A cysteine, the kind of residue Ohr enzymes use to reduce organic peroxides, sits in a helix within the binding site on this target, an Ohr family peroxiredoxin from Lentibacillus. The binder is a 63-residue miniprotein with two helices.

Target sequence: MSEVLVTSKAIAAYGSDGHVRSADGLIDLNLVDSIRSNEGSGADPEQLFAAAYAACFDGALQLAAKKKKESIDSETTVEVRLYKDTDYGGYKITVHLDVRIEGVNPEEAEELASKAYQICPYSKATRGNITVTLNPMAVEKPS

Starting binder sequence: GSSSSMSEKQMEALMALAEVAMARYVRGNPNGEEMFRKFMKKLSKGFEEFEKEQKEVEEEEKS

Backbone model:
């Protein structure tokens, strides 16, 4: 019997059938290596990072709005680009966030996104190492 | 709760995904192991701070 994880830790293996799982089963994905193979169906590490960052940033954005006693509808899209690191070897990434916020004007969208960037755990972890660009967009609420 | 709440399990899952994803980017870099440890330490501290702020907001909503 596998040990029960106290935290929601993920375990990955990149063998012939690469996979990542969390102990609670909420993450259960095939893995592929987009650099070396395009065979098989699954997620690659760039997709995992992008998805996690998007969820984290959108949560931070909602928290920033709640602190201002505002209710917003938002959608955060993250693009991760993978590059060879020709200076040090290995790989590096850049990250771009497109953040759509309904119910605010452009200045409010920039303020909320800036605050979200300050409090988002992923933004704090990437700061100073991984280039992250942020594009907040105010969208008129449908009436 | 609120659709804007991030549960402890969600925060732990995001930490785990970062660990898996970041391993590729540090391999082959002379300072990669230190980069990875620093990234994960900052991420963990960031989630601790986020949880505290989220709890403060939730208490304000109740009062």
């Amino acid at each position: 019997m596998s040990e029960v994880l106290v935290t929601s830790k993920a375990i990955a293996a990149y063998g012939s059938d690469g996979h990542v799982r969390s102990a609670d089963g909420l993450i259960d994905l095939n893995l592929v290596d987009s650099i070396r193979s395009n065979e098989g169906s699954g997620a690659d590490p760039e997709q995992l990072f992008a998805a996690a960052y998007a969820a984290c940033f959108d949560g931070a954005l909602q928290l920033a709005a709640k602190k201002k006693k505002e209710s917003i509808d938002s959608e955060t899209t993250v693009e991760v680009r993978l590059y060879k690191d020709t200076d040090y070897g290995g790989y590096k990434i850049t990250v771009h966030l497109d953040v759509r916020i309904e119910g605010v004007n452009p200045e409010e969208a920039e303020e909320l996104a800036s605050k979200a960037y300050q409090i988002c755990p992923y933004s704090k972890a990437t700061r100073g190492n991984i280039t992250v660009t942020l594009n907040p967009m105010a969208v008129e609420k449908p009436s | 709760g609120s659709s804007s709440s991030m549960s402890e399990k969600q925060m732990e899952a995001l930490m785990a995904l970062a660990e898996v994803a970041m391993a590729r980017y540090v391999r082959g870099n002379p300072n990669g192991e230190e980069m990875f440890r620093k990234f994960m330490k900052k991420l963990s501290k960031g989630f601790e701070e986020f949880e505290k702020e989220q709890k403060e907001v939730e208490e304000e909503e109740k009062s």

Every structure here is a computer model, and every effect on binding is predicted from those models, not measured.

At the start, the binder's first helix lies along target residues including F49, A52 and the cysteine, C56. Its second helix runs past the target's A125, Y122, P121 and L63. Each variant is built on, and compared with, the working design, meaning the best one so far. Substitutions always refer to the binder.

Q: What does E53V do in the second helix?

A: It underperforms the starting design in silico and is dropped. The glutamate forms a salt bridge with the target's K67, whereas valine touches only the target's L63. That small nonpolar contact apparently cannot replace the interaction with the lysine.

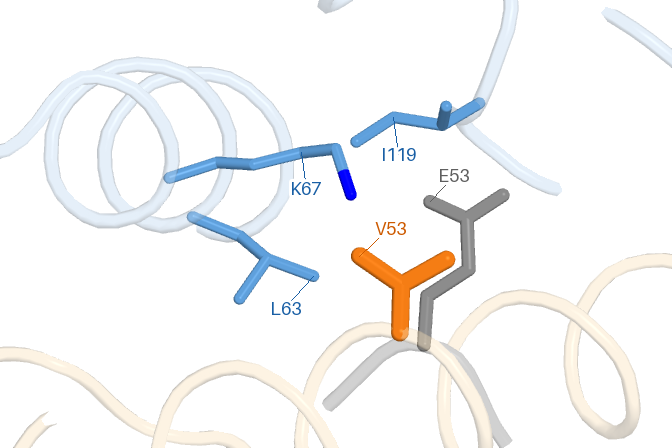
E53V is shown near L63, K67 and I119, with the old side chain gray, the new one orange and target residues blue. The close-ups each come from a single predicted structure, whose polar contacts are dashed; only those that persist from model to model count as bonds in the text.

Q: How does R27H+K42F fare, changing the connecting loop and the second helix?

A: The pair underperforms in silico and is set aside. R27 only grazes the target, and histidine finds no lasting contact. Phenylalanine keeps K42's contact with the target's A125 but loses the hydrogen bond to the backbone of the target's R127. That loss is a plausible cause, though neither substitution is tested alone.

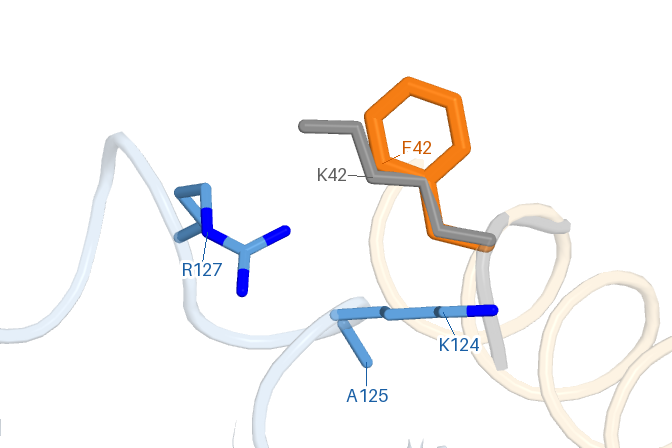
K42F is shown with target residues K124, A125 and R127.

Q: What happens with E53M?

A: The variant performs about level with the working design in silico, so glutamate stays. Methionine gives up the salt bridge but lies against the target's L63, K67 and I119. Unlike valine, it still reaches K67, suggesting that broader nonpolar contact can offset the lost charge pair.

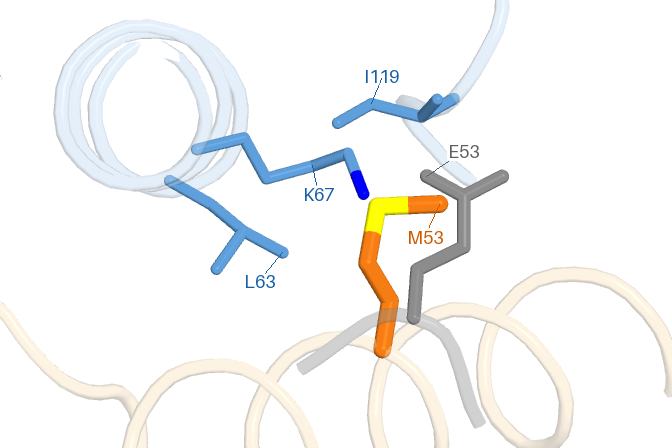
E53M is shown with target residues L63, K67 and I119.

Q: What about S5V, in the N-terminal tail?

A: This variant outperforms in silico and becomes the working design. Serine merely brushes the target's K66, while valine nestles against the target's G59, Q62, L63 and K66. A branched hydrocarbon probably suits the helix surface exposed beside that glycine. Farther away, the binder's G28 gains a backbone hydrogen bond with the target's G90.

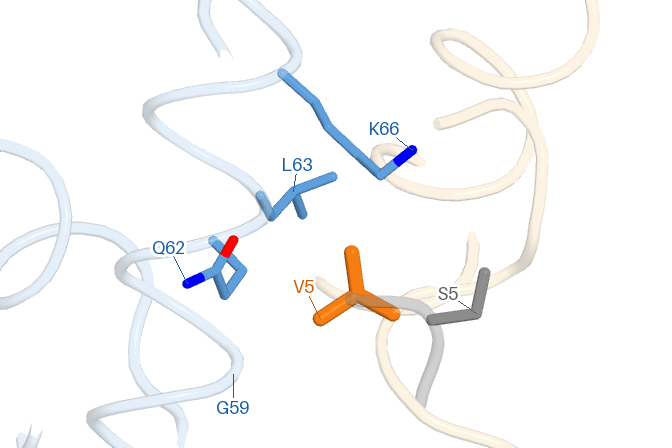
S5V is shown with target residues G59, Q62, L63 and K66.

Q: How does R27L do in the connecting loop?

A: In silico it roughly ties the working design, and it is not kept. Neither arginine nor leucine holds a contact with the target here. The binder's N29 gains a hydrogen bond to the backbone of the target's Y91, without evident benefit.

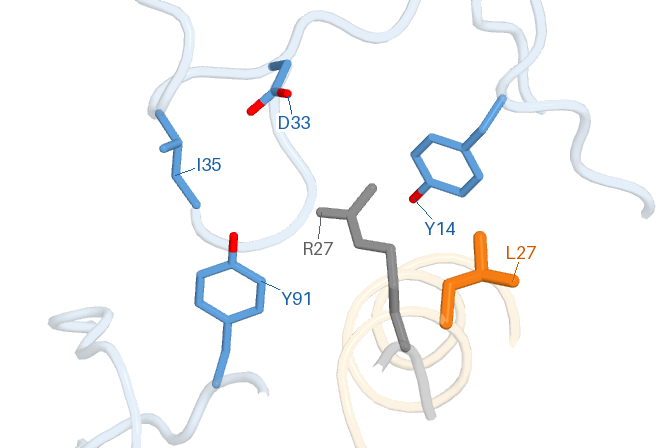
R27L is shown with target residues Y14, D33, I35 and Y91.

Q: What comes of F39M+E60D, both in the second helix?

A: Together they underperform in silico and are discarded. F39 rests against the target's F49, A125 and T126, but methionine shifts to the target's N129 and I130. Neither acid at position 60 engages the target. Losing the ring's contacts is the likelier explanation, although the pair cannot establish that.

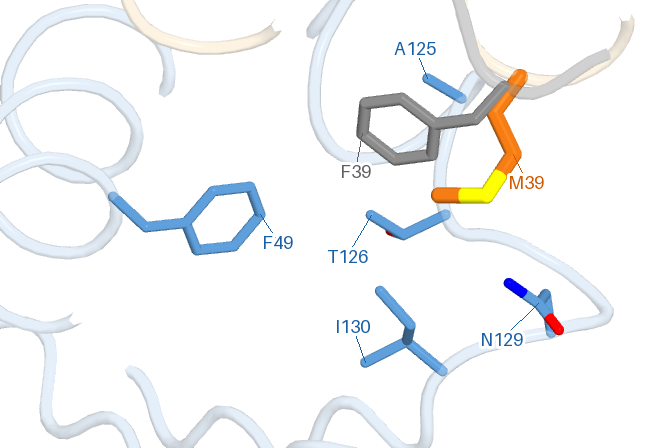
F39M is shown with target residues F49, A125, T126, N129 and I130.

Q: What is the effect of Q54F, in the second helix?

A: It underperforms by a wide margin in silico, and glutamine is retained. Q54 lies against the target's L63. A phenyl ring might seem a natural partner for leucine, but this variant cannot be placed on the target with confidence, so contacts cannot explain the result.

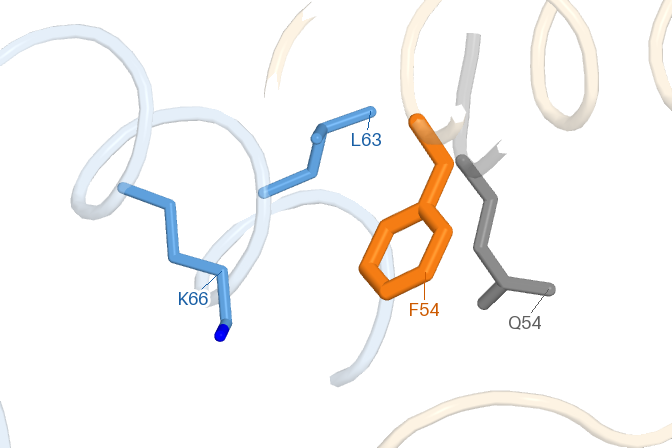
Q54F is shown with target residues L63 and K66.

Q: What does S2G do near the N-terminus?

A: Performance in silico is essentially unchanged, and serine stays. Neither residue settles on the target, so removing this side chain probably costs little.

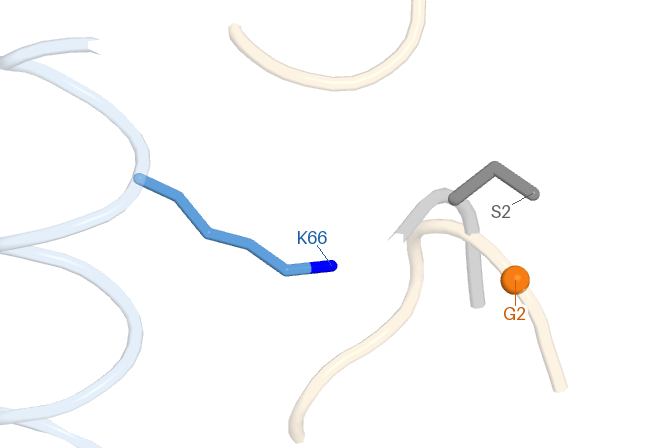
S2G is shown with target residue K66.

Q: How does R24Q fare in the first helix?

A: It outperforms the working design in silico and takes its place. Arginine makes salt bridges with the target's D33 and E46 and touches its P45 and L82. Glutamine keeps P45, gives up the others and adds the target's Y14. A shorter, neutral side chain may fit this spot more comfortably, though the contacts do not show why that outweighs the salt bridges.

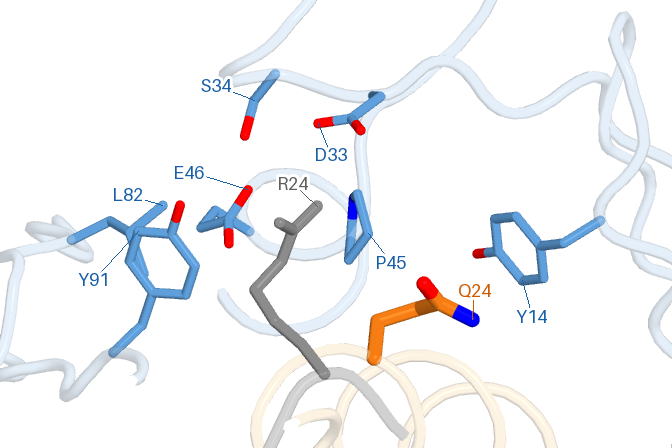
R24Q is shown with target residues including Y14, D33, P45 and E46.

Q: What happens with E61L, near the end of the second helix?

A: The leucine variant outperforms in silico and is carried forward. A salt bridge to the target's K66 gives way to nonpolar contact with both K66 and K69, and the binder's E53 picks up the target's L63. Lysine has a long hydrocarbon stem, and covering it may be worth more here than an exposed charge pair.

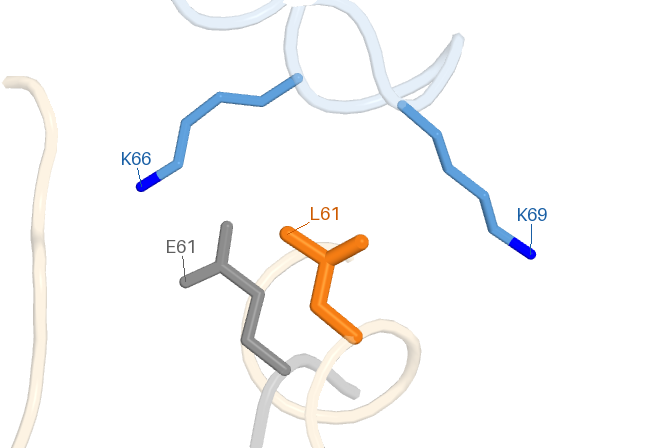
E61L is shown with target residues K66 and K69.

Q: What about F39Y+L61I, both in the second helix?

A: This combination underperforms heavily in silico and is dropped. Tyrosine leaves the target's F49, A125 and T126 for N129 and I130, as methionine does. Isoleucine loses leucine's hold on the target's lysines, and the binder's Y25 and N29 lose hydrogen bonds to the target backbone. Both substitutions look conservative, yet both disrupt contacts, and their effects cannot be separated.

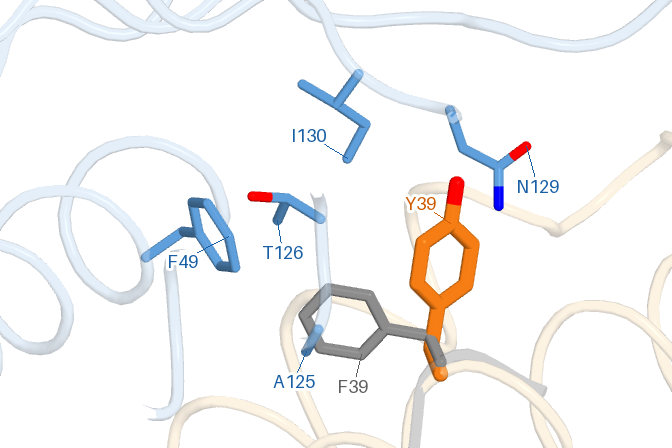
F39Y is shown with target residues F49, A125, T126, N129 and I130.

Q: How does Y25W+E51K do, with a substitution in each helix?

A: The pair outperforms in silico, making it the new working design. Tyrosine touches the target's L82, Y91, K92 and I93 and hydrogen bonds to the I93 backbone. Tryptophan keeps L82 and I93 while extending to the target's P45, E46 and F49. It hydrogen bonds to E46, and its backbone pairs with that of the target's Y91, although the binder's M22 and N29 lose contacts.

Position 51 stays clear of the target with either charge. The larger ring spanning helix and strand is a likely source of the gain, but a contribution from the lysine cannot be excluded.

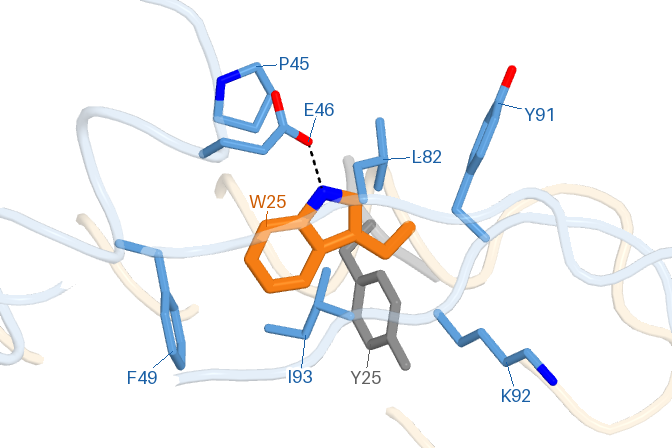
Y25W is shown with target residues including P45, E46, F49, L82, Y91 and I93.

Q: What does A16E do in the first helix?

A: It performs on a par with the working design in silico and is not adopted. Alanine skims the target's A10, and glutamate only skims the target's A13, R21, S22 and A23. No salt bridge forms with that arginine, which may be why the charge adds nothing.

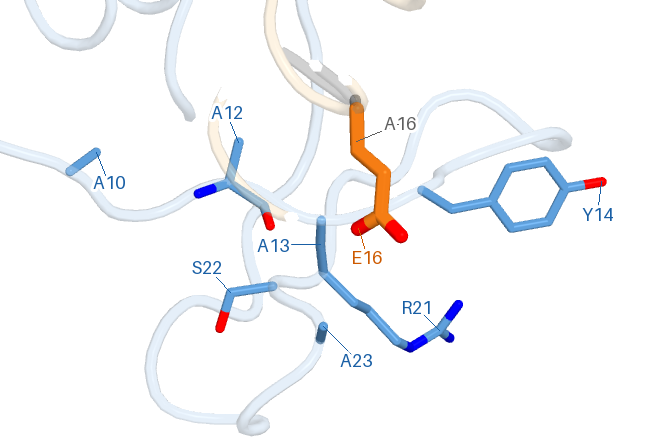
A16E is shown with target residues including A10, A13, R21, S22 and A23.

Q: What comes of S3N, in the N-terminal tail?

A: The result in silico is about even, so serine remains. Both residues hydrogen bond to the target's K66 through their own backbone, an interaction that needs no particular side chain.

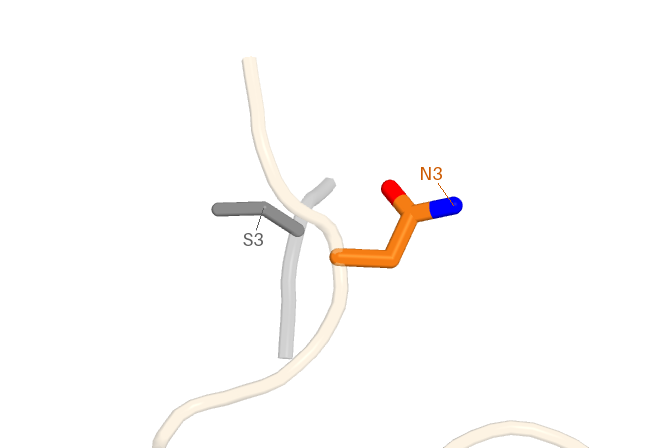
S3N is shown, with no target residue close enough to be drawn.

Q: How does N29L fare in the connecting loop?

A: It neither outperforms nor underperforms appreciably in silico, and is left out. Asparagine lightly contacts the target's D85, Y88, G89 and G90, and leucine brushes only G90. Such glancing contacts seem to matter little.

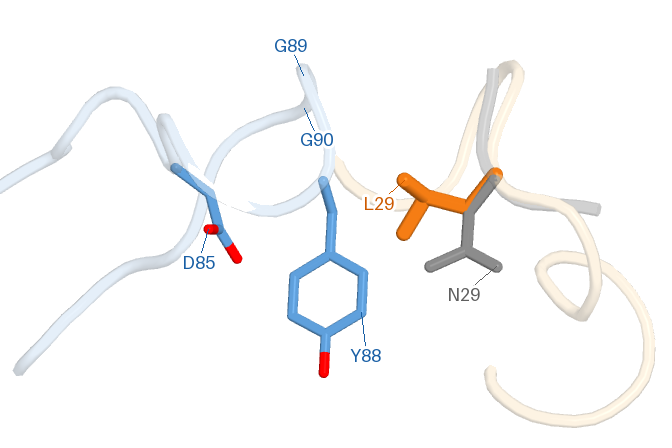
N29L is shown with target residues D85, Y88, G89 and G90.

Q: What is the effect of F47L, in the second helix?

A: Leucine underperforms sharply in silico, so phenylalanine stays. F47 spans the target's C56, P121 and Y122, while leucine reaches only P121. The binder's E12 also ends up near the like charge of the target's D24. Both side chains are hydrophobic, so the ring's size and flat shape are probably what count.

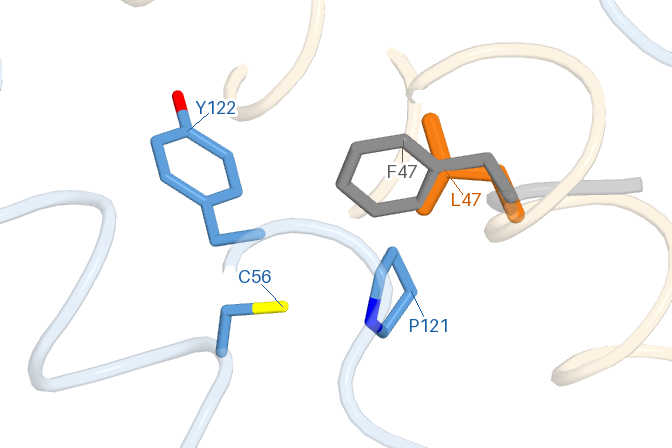
F47L is shown with target residues C56, P121 and Y122.

Q: What happens with F39Q, in the second helix?

A: In silico it underperforms severely and is discarded. Glutamine hydrogen bonds to the target's N129 and the backbone of A125, but forfeits the ring's nonpolar contacts with the target's F49, A125 and T126. Tested alone, it points to the importance of F39. Methionine and tyrosine also lose these contacts, suggesting a spot shaped for phenylalanine.

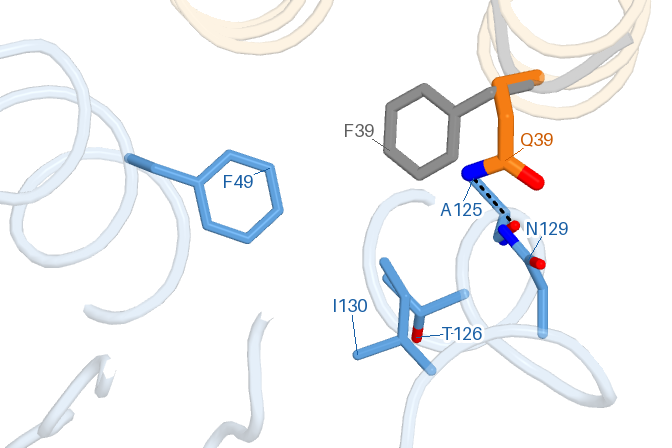
F39Q is shown with target residues F49, A125, T126, N129 and I130.

Q: What does E12K do in the first helix?

A: The variant comes out roughly equal in silico and is not kept. Glutamate grazes the target's S8 and K9, and lysine rests against S8. Neither forms a salt bridge, consistent with charge mattering little here.

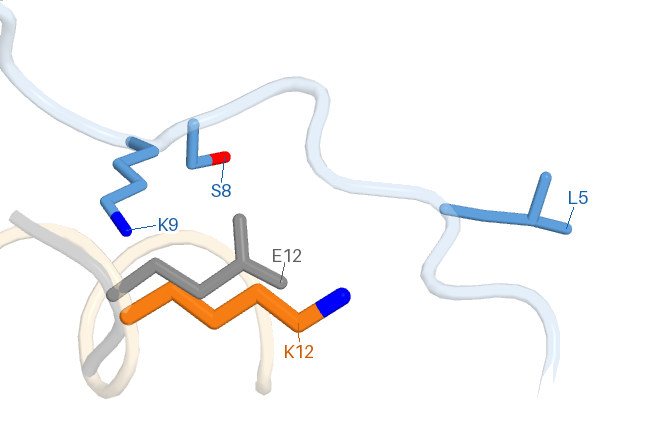
E12K is shown with target residues L5, S8 and K9.

The best design overall carries S5V+R24Q+Y25W+E51K+E61L. It far outperforms the starting design in silico, and its interface is modelled with confidence.

Final binder sequence: GSSSVMSEKQMEALMALAEVAMAQWVRGNPNGEEMFRKFMKKLSKGFEEFKKEQKEVEEELKS

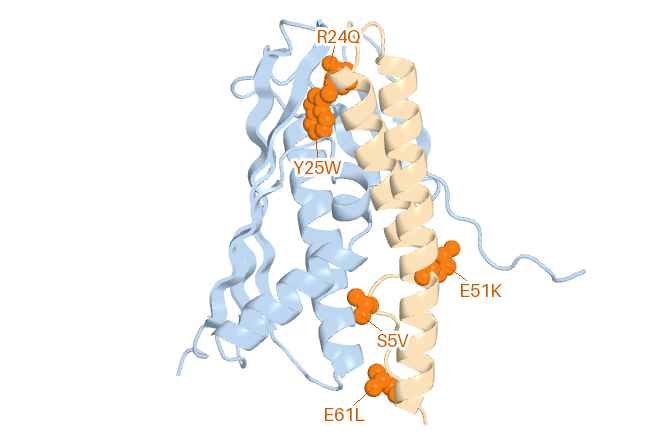
The final complex is shown with the target pale blue, the binder pale orange and the side chains that differ from the start as orange spheres.

The predictions favor a binder with well-fitted aromatic rings: phenylalanine at 47 against the target's C56, P121 and Y122, and phenylalanine at 39 against its F49, A125 and T126. Tryptophan at 25, tested only alongside E51K, appears to suit the surface between the target's F49 and I93. The binder's L14, L17, A18, A21, L43, F50 and V57 supply much of the remaining nonpolar interface, though they are never varied.

Toward the binder's ends, the predictions favor valine at 5 beside the target's G59 and L63, and leucine at 61 against its K66 and K69. Neutral glutamine is preferred to arginine at 24. Position 53 needs enough reach to meet the target's K67, with either glutamate or methionine, and lysine at 42 is probably worth keeping for its hydrogen bond.

The changes to avoid, by these predictions, are shrinking F47, replacing F39, and putting valine at 53 or phenylalanine at 54. The single substitutions tried at 2, 3, 12, 16, 27 and 29 make little computed difference.